# A nanobody against glutaredoxin, side chain by side chain

The starting design is a 120-residue nanobody that sits across helices of glutaredoxin, with its CDR2 loop against a short strand of the target.

Target sequence: MPAIDIYTQPGCPYCIRAVRLLTQKGVPFNEINAPHGTPERAESTSRSGGRTTVPQIFIDNTPIGGCDDLMALERAGRLDTLLGKD

Starting nanobody: EVQLVESGGGLVQPGGSLRLSCTTSTSLSSLSYLGWYRQAPGKQRELVASILRSGVTLYADSMKGRFTISRDNARNTVFLEMNNLTTEDTAVYYCNAIEPLSILDDVAYWGQGTQVTVSS

Numbering runs sequentially along each chain, without an antibody scheme. All structures and binding changes here are computational predictions, not experimental observations.

In CDR2, Ser54 and Val56 meet the strand, while Arg53 forms salt bridges with target Asp68 and Asp69. Binder Tyr33, Leu47, Leu52 and Leu58 cover the helical surface from target Leu73 to Leu82. CDR3 engages target Arg75 and reaches across to Pro13, Tyr14 and Arg17. Each candidate is made from, and compared with, the incumbent, the best design so far.

## The strand edge and CDR3

The first candidate is S54V, replacing a serine that hydrogen-bonds to the backbone of target Pro63. Predicted affinity increases, and this becomes the incumbent. Valine rests against target Arg51 and Ile64, suggesting that nonpolar contact is worth more here than the hydrogen bond. Elsewhere, binder Tyr33 gains contact with target Leu73 and Arg78, and binder Tyr37 bonds to the backbone of target Ala76.

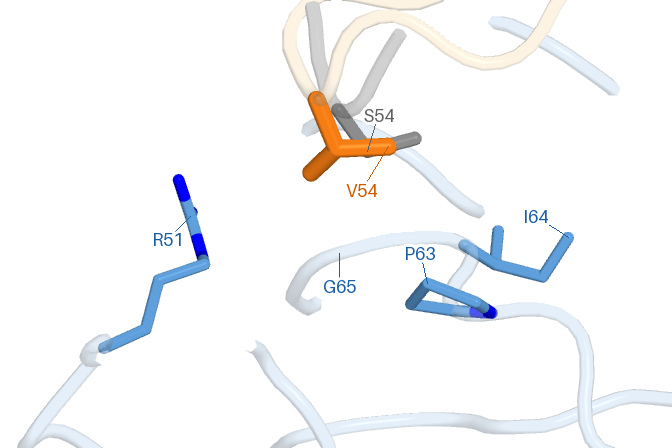
S54V beside target Arg51, Pro63 and Ile64, with the old side chain gray, the new one orange and target residues blue. Here and below, any dashes link polar atoms that lie close in one sampled model; the text follows the consensus of the predictions, so the two can differ.

I103L/D106A alters both the isoleucine lying on target Pro13, Tyr14 and Arg17 and the aspartate salt-bridged to target Arg75. A large decrease in predicted affinity follows. No reliable pose emerges, so the missing charge is only a suspect.

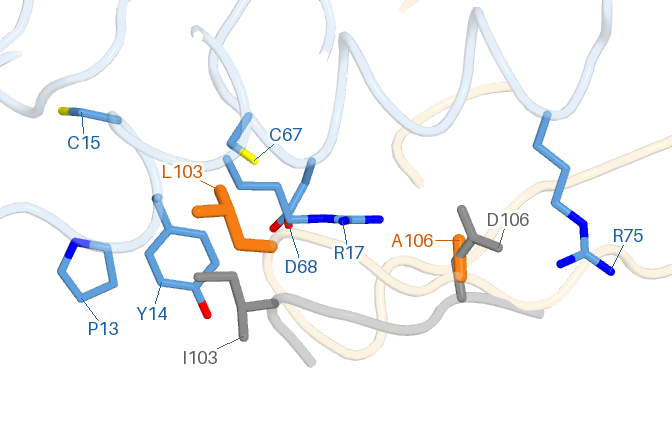
I103L/D106A overlaid on the earlier pose, near target Tyr14, Arg17 and Arg75.

V56T/I103L pairs the same leucine with a change to the valine touching target Thr62. Predicted affinity increases sharply, and both changes carry forward. Threonine, shaped much like valine, keeps that contact and adds a hydrogen bond to the backbone of target Pro63. Since Leu103 simply repeats isoleucine's contacts, the new bond is a plausible explanation, though its effect is not isolated.

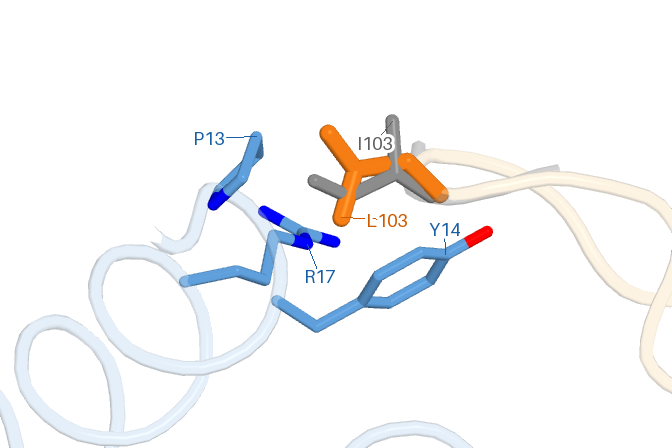
I103L against target Pro13, Tyr14 and Arg17.

## The helical face

In Y33V/L103F, the outgoing tyrosine spans target Leu73, Ala76 and Arg78, and the leucine covers the target's Tyr14 patch. The pair decreases predicted affinity greatly. Val33 reaches only target Ala72 and Leu73, while Phe103 stays on the patch but loses the backbone hydrogen bond to target Arg17. Either loss could matter.

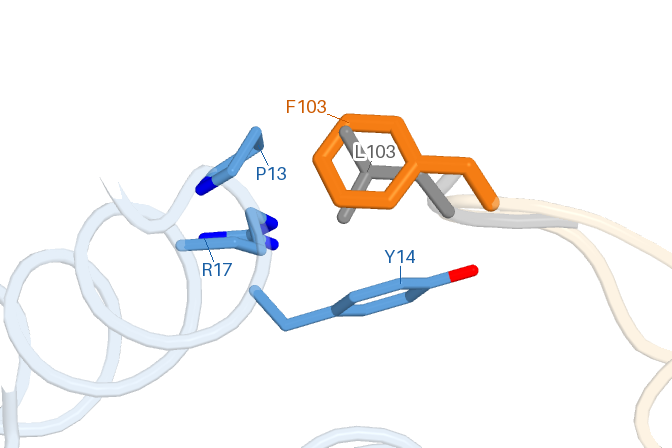
L103F beside target Pro13, Tyr14 and Arg17.

S32D/I98D replaces a serine grazing target Asp68, Asp69 and Ala72, and an isoleucine seated on target Ala72, Arg75 and Ala76. Predicted affinity decreases steeply, with no dependable placement of the binder. Plausibly, one carboxylate is repelled by the target's aspartates while the other is costly to bury against alanines.

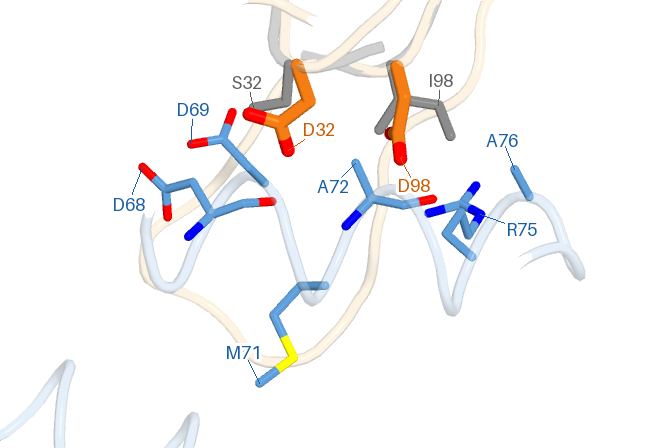
S32D/I98D laid onto the earlier pose, near target Asp68, Asp69, Ala72 and Arg75.

Next, L58Y/L103I changes the leucine touching target Leu82 and restores isoleucine at the Tyr14 patch. Predicted affinity increases, giving a new incumbent. Both positions keep their partners, so local contacts do not explain the gain. A subtle reseating may contribute, since binder Ser32 now hydrogen-bonds to target Asp69 and binder Asp106 leans against target Arg75.

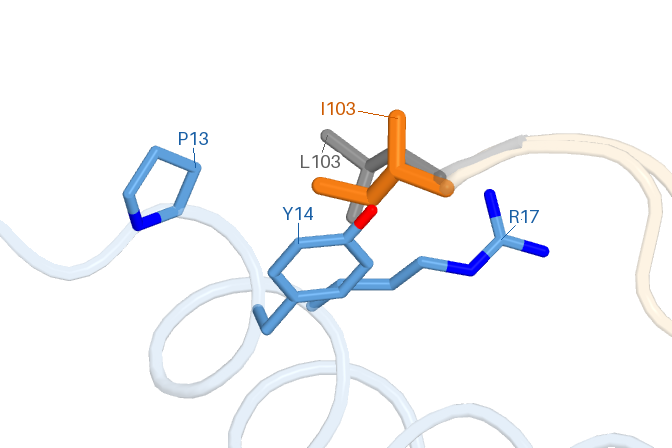
L103I with target Pro13, Tyr14 and Arg17.

## From target Thr62 to Ala76

T56I replaces the threonine that touches target Thr62 and bonds to the Pro63 backbone. Predicted affinity decreases sharply. The pose is uncertain, but isoleucine lacks the hydroxyl and adds bulk, both probably unwelcome beside a strand's polar backbone.

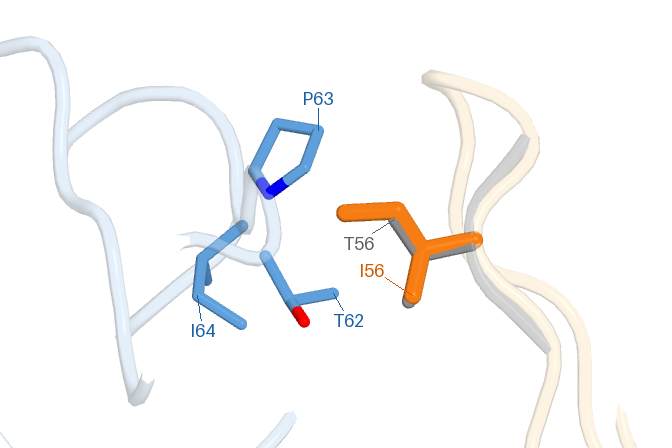
T56I superimposed on the earlier pose, beside target Thr62, Pro63 and Ile64.

With S32G, the change falls on the serine bonded to target Asp69. The result is a large decrease in predicted affinity. Glycine only brushes target Asp69 and Ala72; the lost hydrogen bond, and perhaps a more flexible CDR1, could account for this.

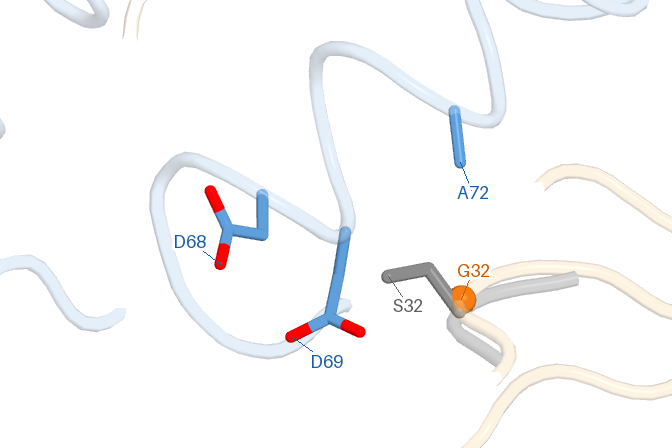
S32G near target Asp68, Asp69 and Ala72.

I98L swaps the isoleucine on target Ala72, Arg75 and Ala76 for its isomer. Predicted affinity decreases greatly, and the complex cannot be modelled with confidence. Because size and hydrophobicity hardly change, the site seems sensitive to shape, favoring a branch close to the backbone.

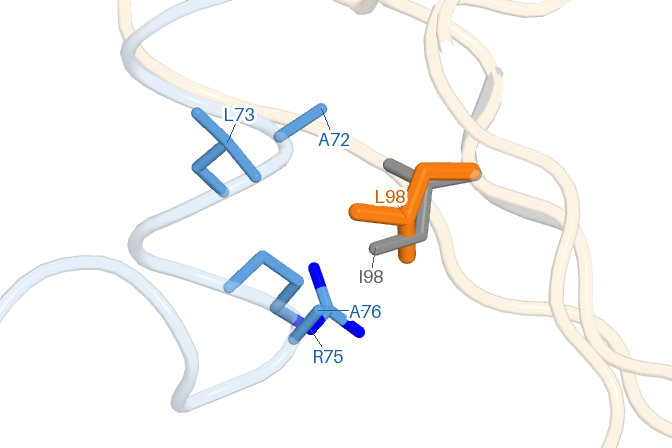
I98L overlaid on the earlier pose, with target Ala72, Arg75 and Ala76.

L52F/D106E enlarges the leucine touching target Ile64 and Leu73 and lengthens the aspartate paired with target Arg75. Here predicted affinity decreases steeply, leaving no trustworthy pose. Hydrophobicity and charge are preserved, so poor fit at either site is a reasonable guess.

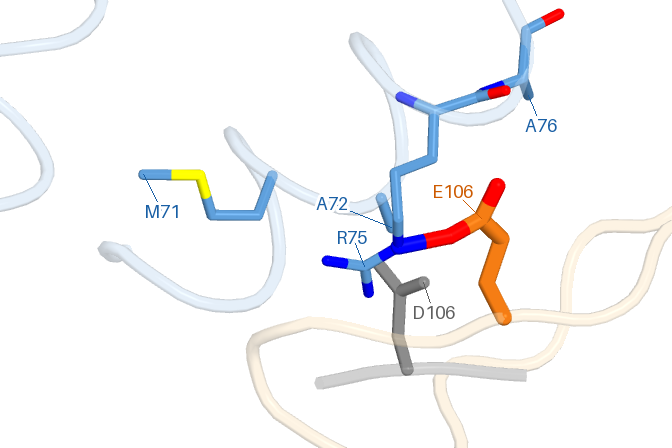
D106E near target Met71, Ala72 and Arg75.

I98F/A108W puts aromatic rings in place of the isoleucine over target Ala72, Arg75 and Ala76 and an alanine that scarcely reaches Arg75. Predicted affinity decreases by a wide margin. Crowding against the helix is possible, but there is no reliable structure to confirm it.

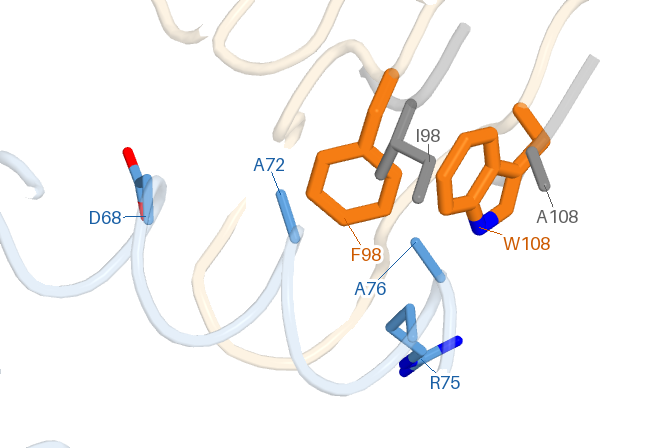
I98F/A108W beside target Ala72, Arg75 and Ala76.

## Around target Arg17, Asp69 and Arg75

R53V/I103Y changes the arginine salt-bridged to target Asp69 and the isoleucine on the target's Tyr14 patch. Predicted affinity decreases strongly, and the binding geometry is unresolved. The lost ion pair, the bulkier ring or both may be responsible.

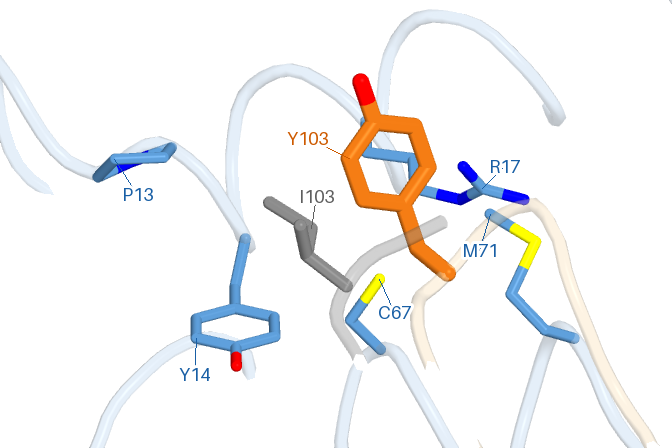
I103Y placed on the earlier pose, near target Pro13, Tyr14 and Arg17.

S32G/L104H replaces the serine bonded to target Asp69 and a leucine resting on target Arg17. The combination brings a large decrease in predicted affinity. Both new residues merely skim those partners. S32G is already costly alone, so histidine's share is unknown.

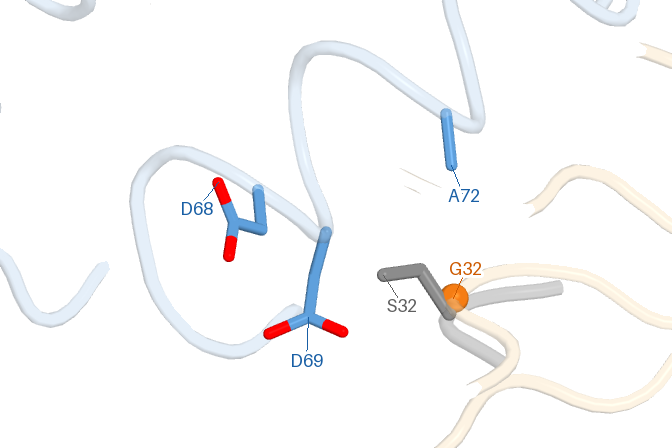
S32G with target Asp68, Asp69 and Ala72.

In L52T/D106S, small hydroxyl-bearing residues replace the leucine on target Ile64 and Leu73 and the aspartate on target Arg75. Predicted affinity decreases sharply. No convincing pose results, though reduced nonpolar coverage and the lost salt bridge are both possible causes.

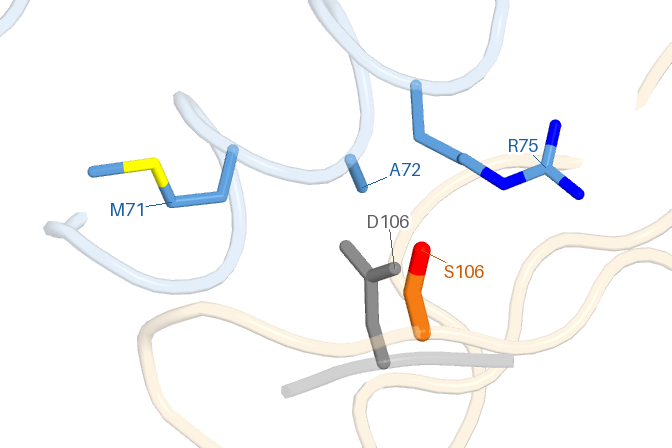
D106S beside target Met71, Ala72 and Arg75.

I103R/D106V revisits the CDR3 residues that make backbone hydrogen bonds with target Arg17 and Arg75. Predicted affinity is essentially unchanged, and the incumbent stays. Arg103 touches target Pro13 and Tyr14 but no longer Arg17. Val106 gives up the polar bonds and lies against target Met71 and Arg75. New nonpolar contact may offset the losses; in this pairing, at least, the salt bridge appears dispensable.

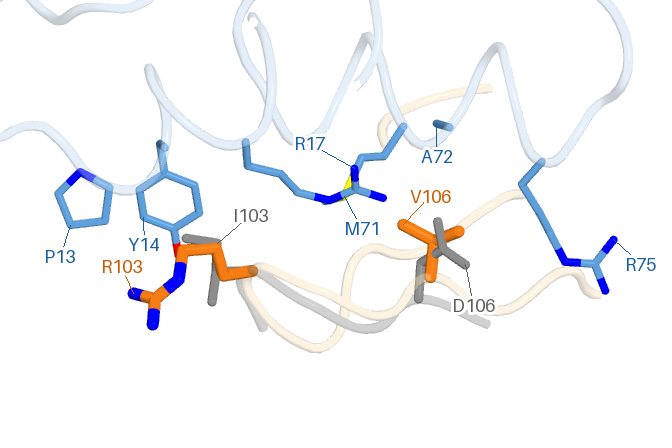
I103R/D106V among target Pro13, Tyr14, Arg17, Met71 and Arg75.

## From target Leu82 back to Asp69

Y33I/Y58T replaces two tyrosines, one across target Leu73, Ala76 and Arg78, the other on target Leu82. Predicted affinity decreases greatly, without a credible pose. The shorter side chains probably cannot cover the same surface, though their effects cannot be separated.

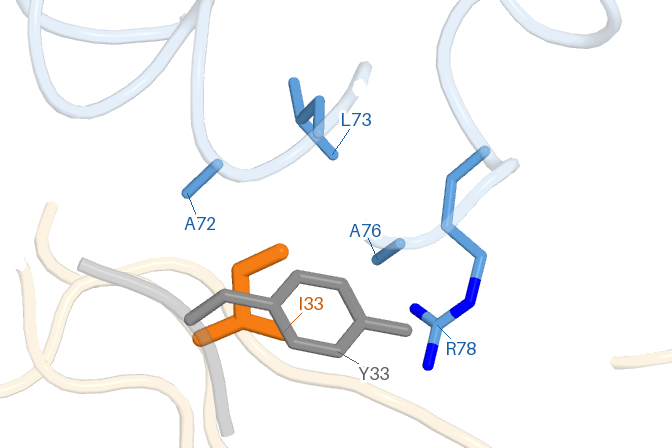
Y33I near target Leu73, Ala76 and Arg78.

Y58F/D106W removes the hydroxyl from the tyrosine on target Leu82 and replaces the acidic partner of target Arg75. A steep decrease in predicted affinity results. Phe58 still meets Leu82, while Trp106 touches target Met71 and Arg75, keeps the backbone bond to Arg75 and adds one to the backbone of target Asp68. These contacts do not readily explain the result, since I103R/D106V also gives up the salt bridge.

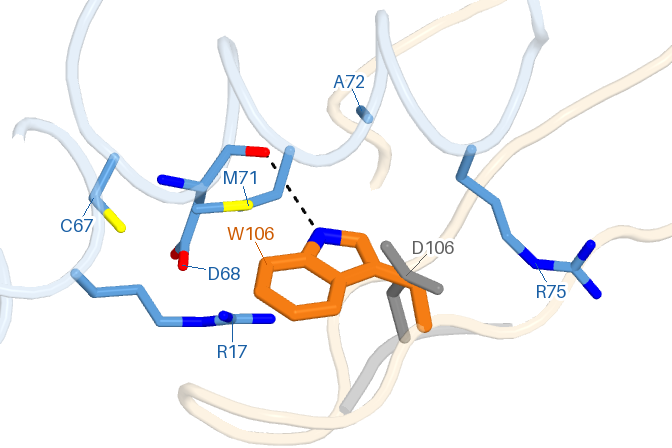
D106W with target Asp68, Met71 and Arg75.

R53K exchanges the arginine paired with target Asp69 for another cation. Predicted affinity decreases. Lysine makes only glancing contact with target Arg51 and Asp69, suggesting that the salt bridge depends on arginine's reach and broad guanidinium group.

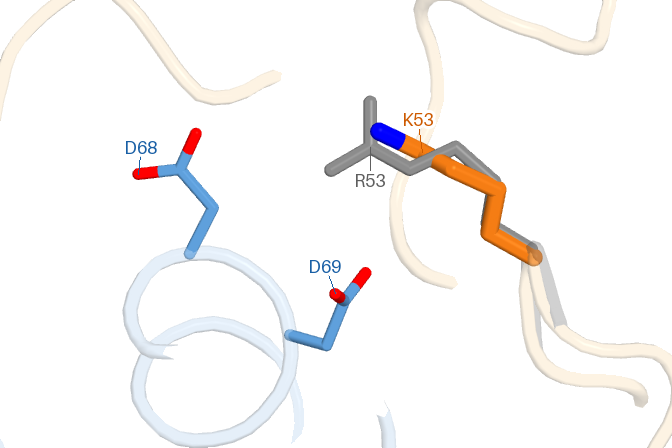
R53K near target Asp68 and Asp69.

I98F, now alone, replaces the isoleucine on target Ala72, Arg75 and Ala76. Predicted affinity decreases sharply, and the pose is again uncertain. The ring is thus costly without A108W, consistent with a closely fitted site.

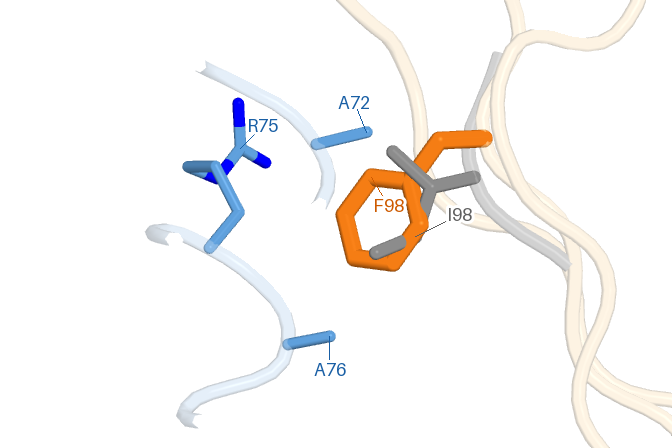
I98F against target Ala72, Arg75 and Ala76.

## The whole interface

The best design overall is S54V/V56T/L58Y, with position 103 back at isoleucine. Its predicted affinity is far higher than the starting design's, and its interface is modelled confidently.

Final nanobody: EVQLVESGGGLVQPGGSLRLSCTTSTSLSSLSYLGWYRQAPGKQRELVASILRVGTTYYADSMKGRFTISRDNARNTVFLEMNNLTTEDTAVYYCNAIEPLSILDDVAYWGQGTQVTVSS

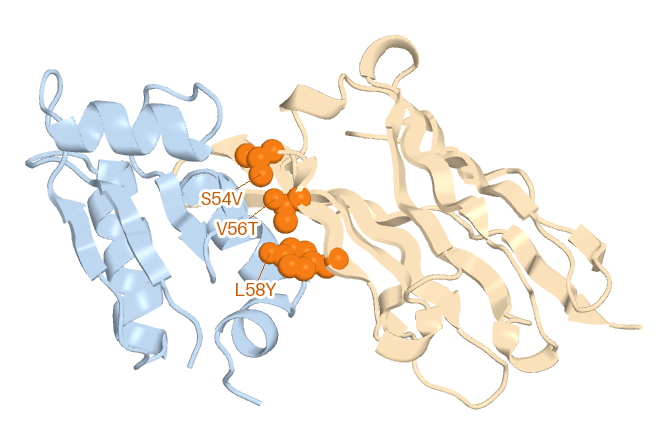
The final complex, with the target pale blue, the binder pale orange and side chains that differ from the start as orange spheres.

Along the target's strand, the predictions favor a compact nonpolar residue at binder position 54 and a hydroxyl-bearing threonine at 56. At target Asp69, they favor a hydrogen bond from Ser32 and a salt bridge from Arg53. On the helical face, binder Ile98 is preferred over both leucine and phenylalanine.

Evidence from paired changes is less direct, but supports keeping binder Tyr33, Leu52 and Tyr58 for broad nonpolar coverage, and isoleucine or leucine at 103 over target Tyr14. Binder Asp106 is the safest partner for target Arg75, although valine is tolerated alongside Arg103.

The predictions argue against glycine at 32, isoleucine at 56, and acids placed together at 32 and 98. They also counsel care with seemingly conservative changes such as I98L and R53K, because this surface appears to select for shape and reach as well as hydrophobicity and charge.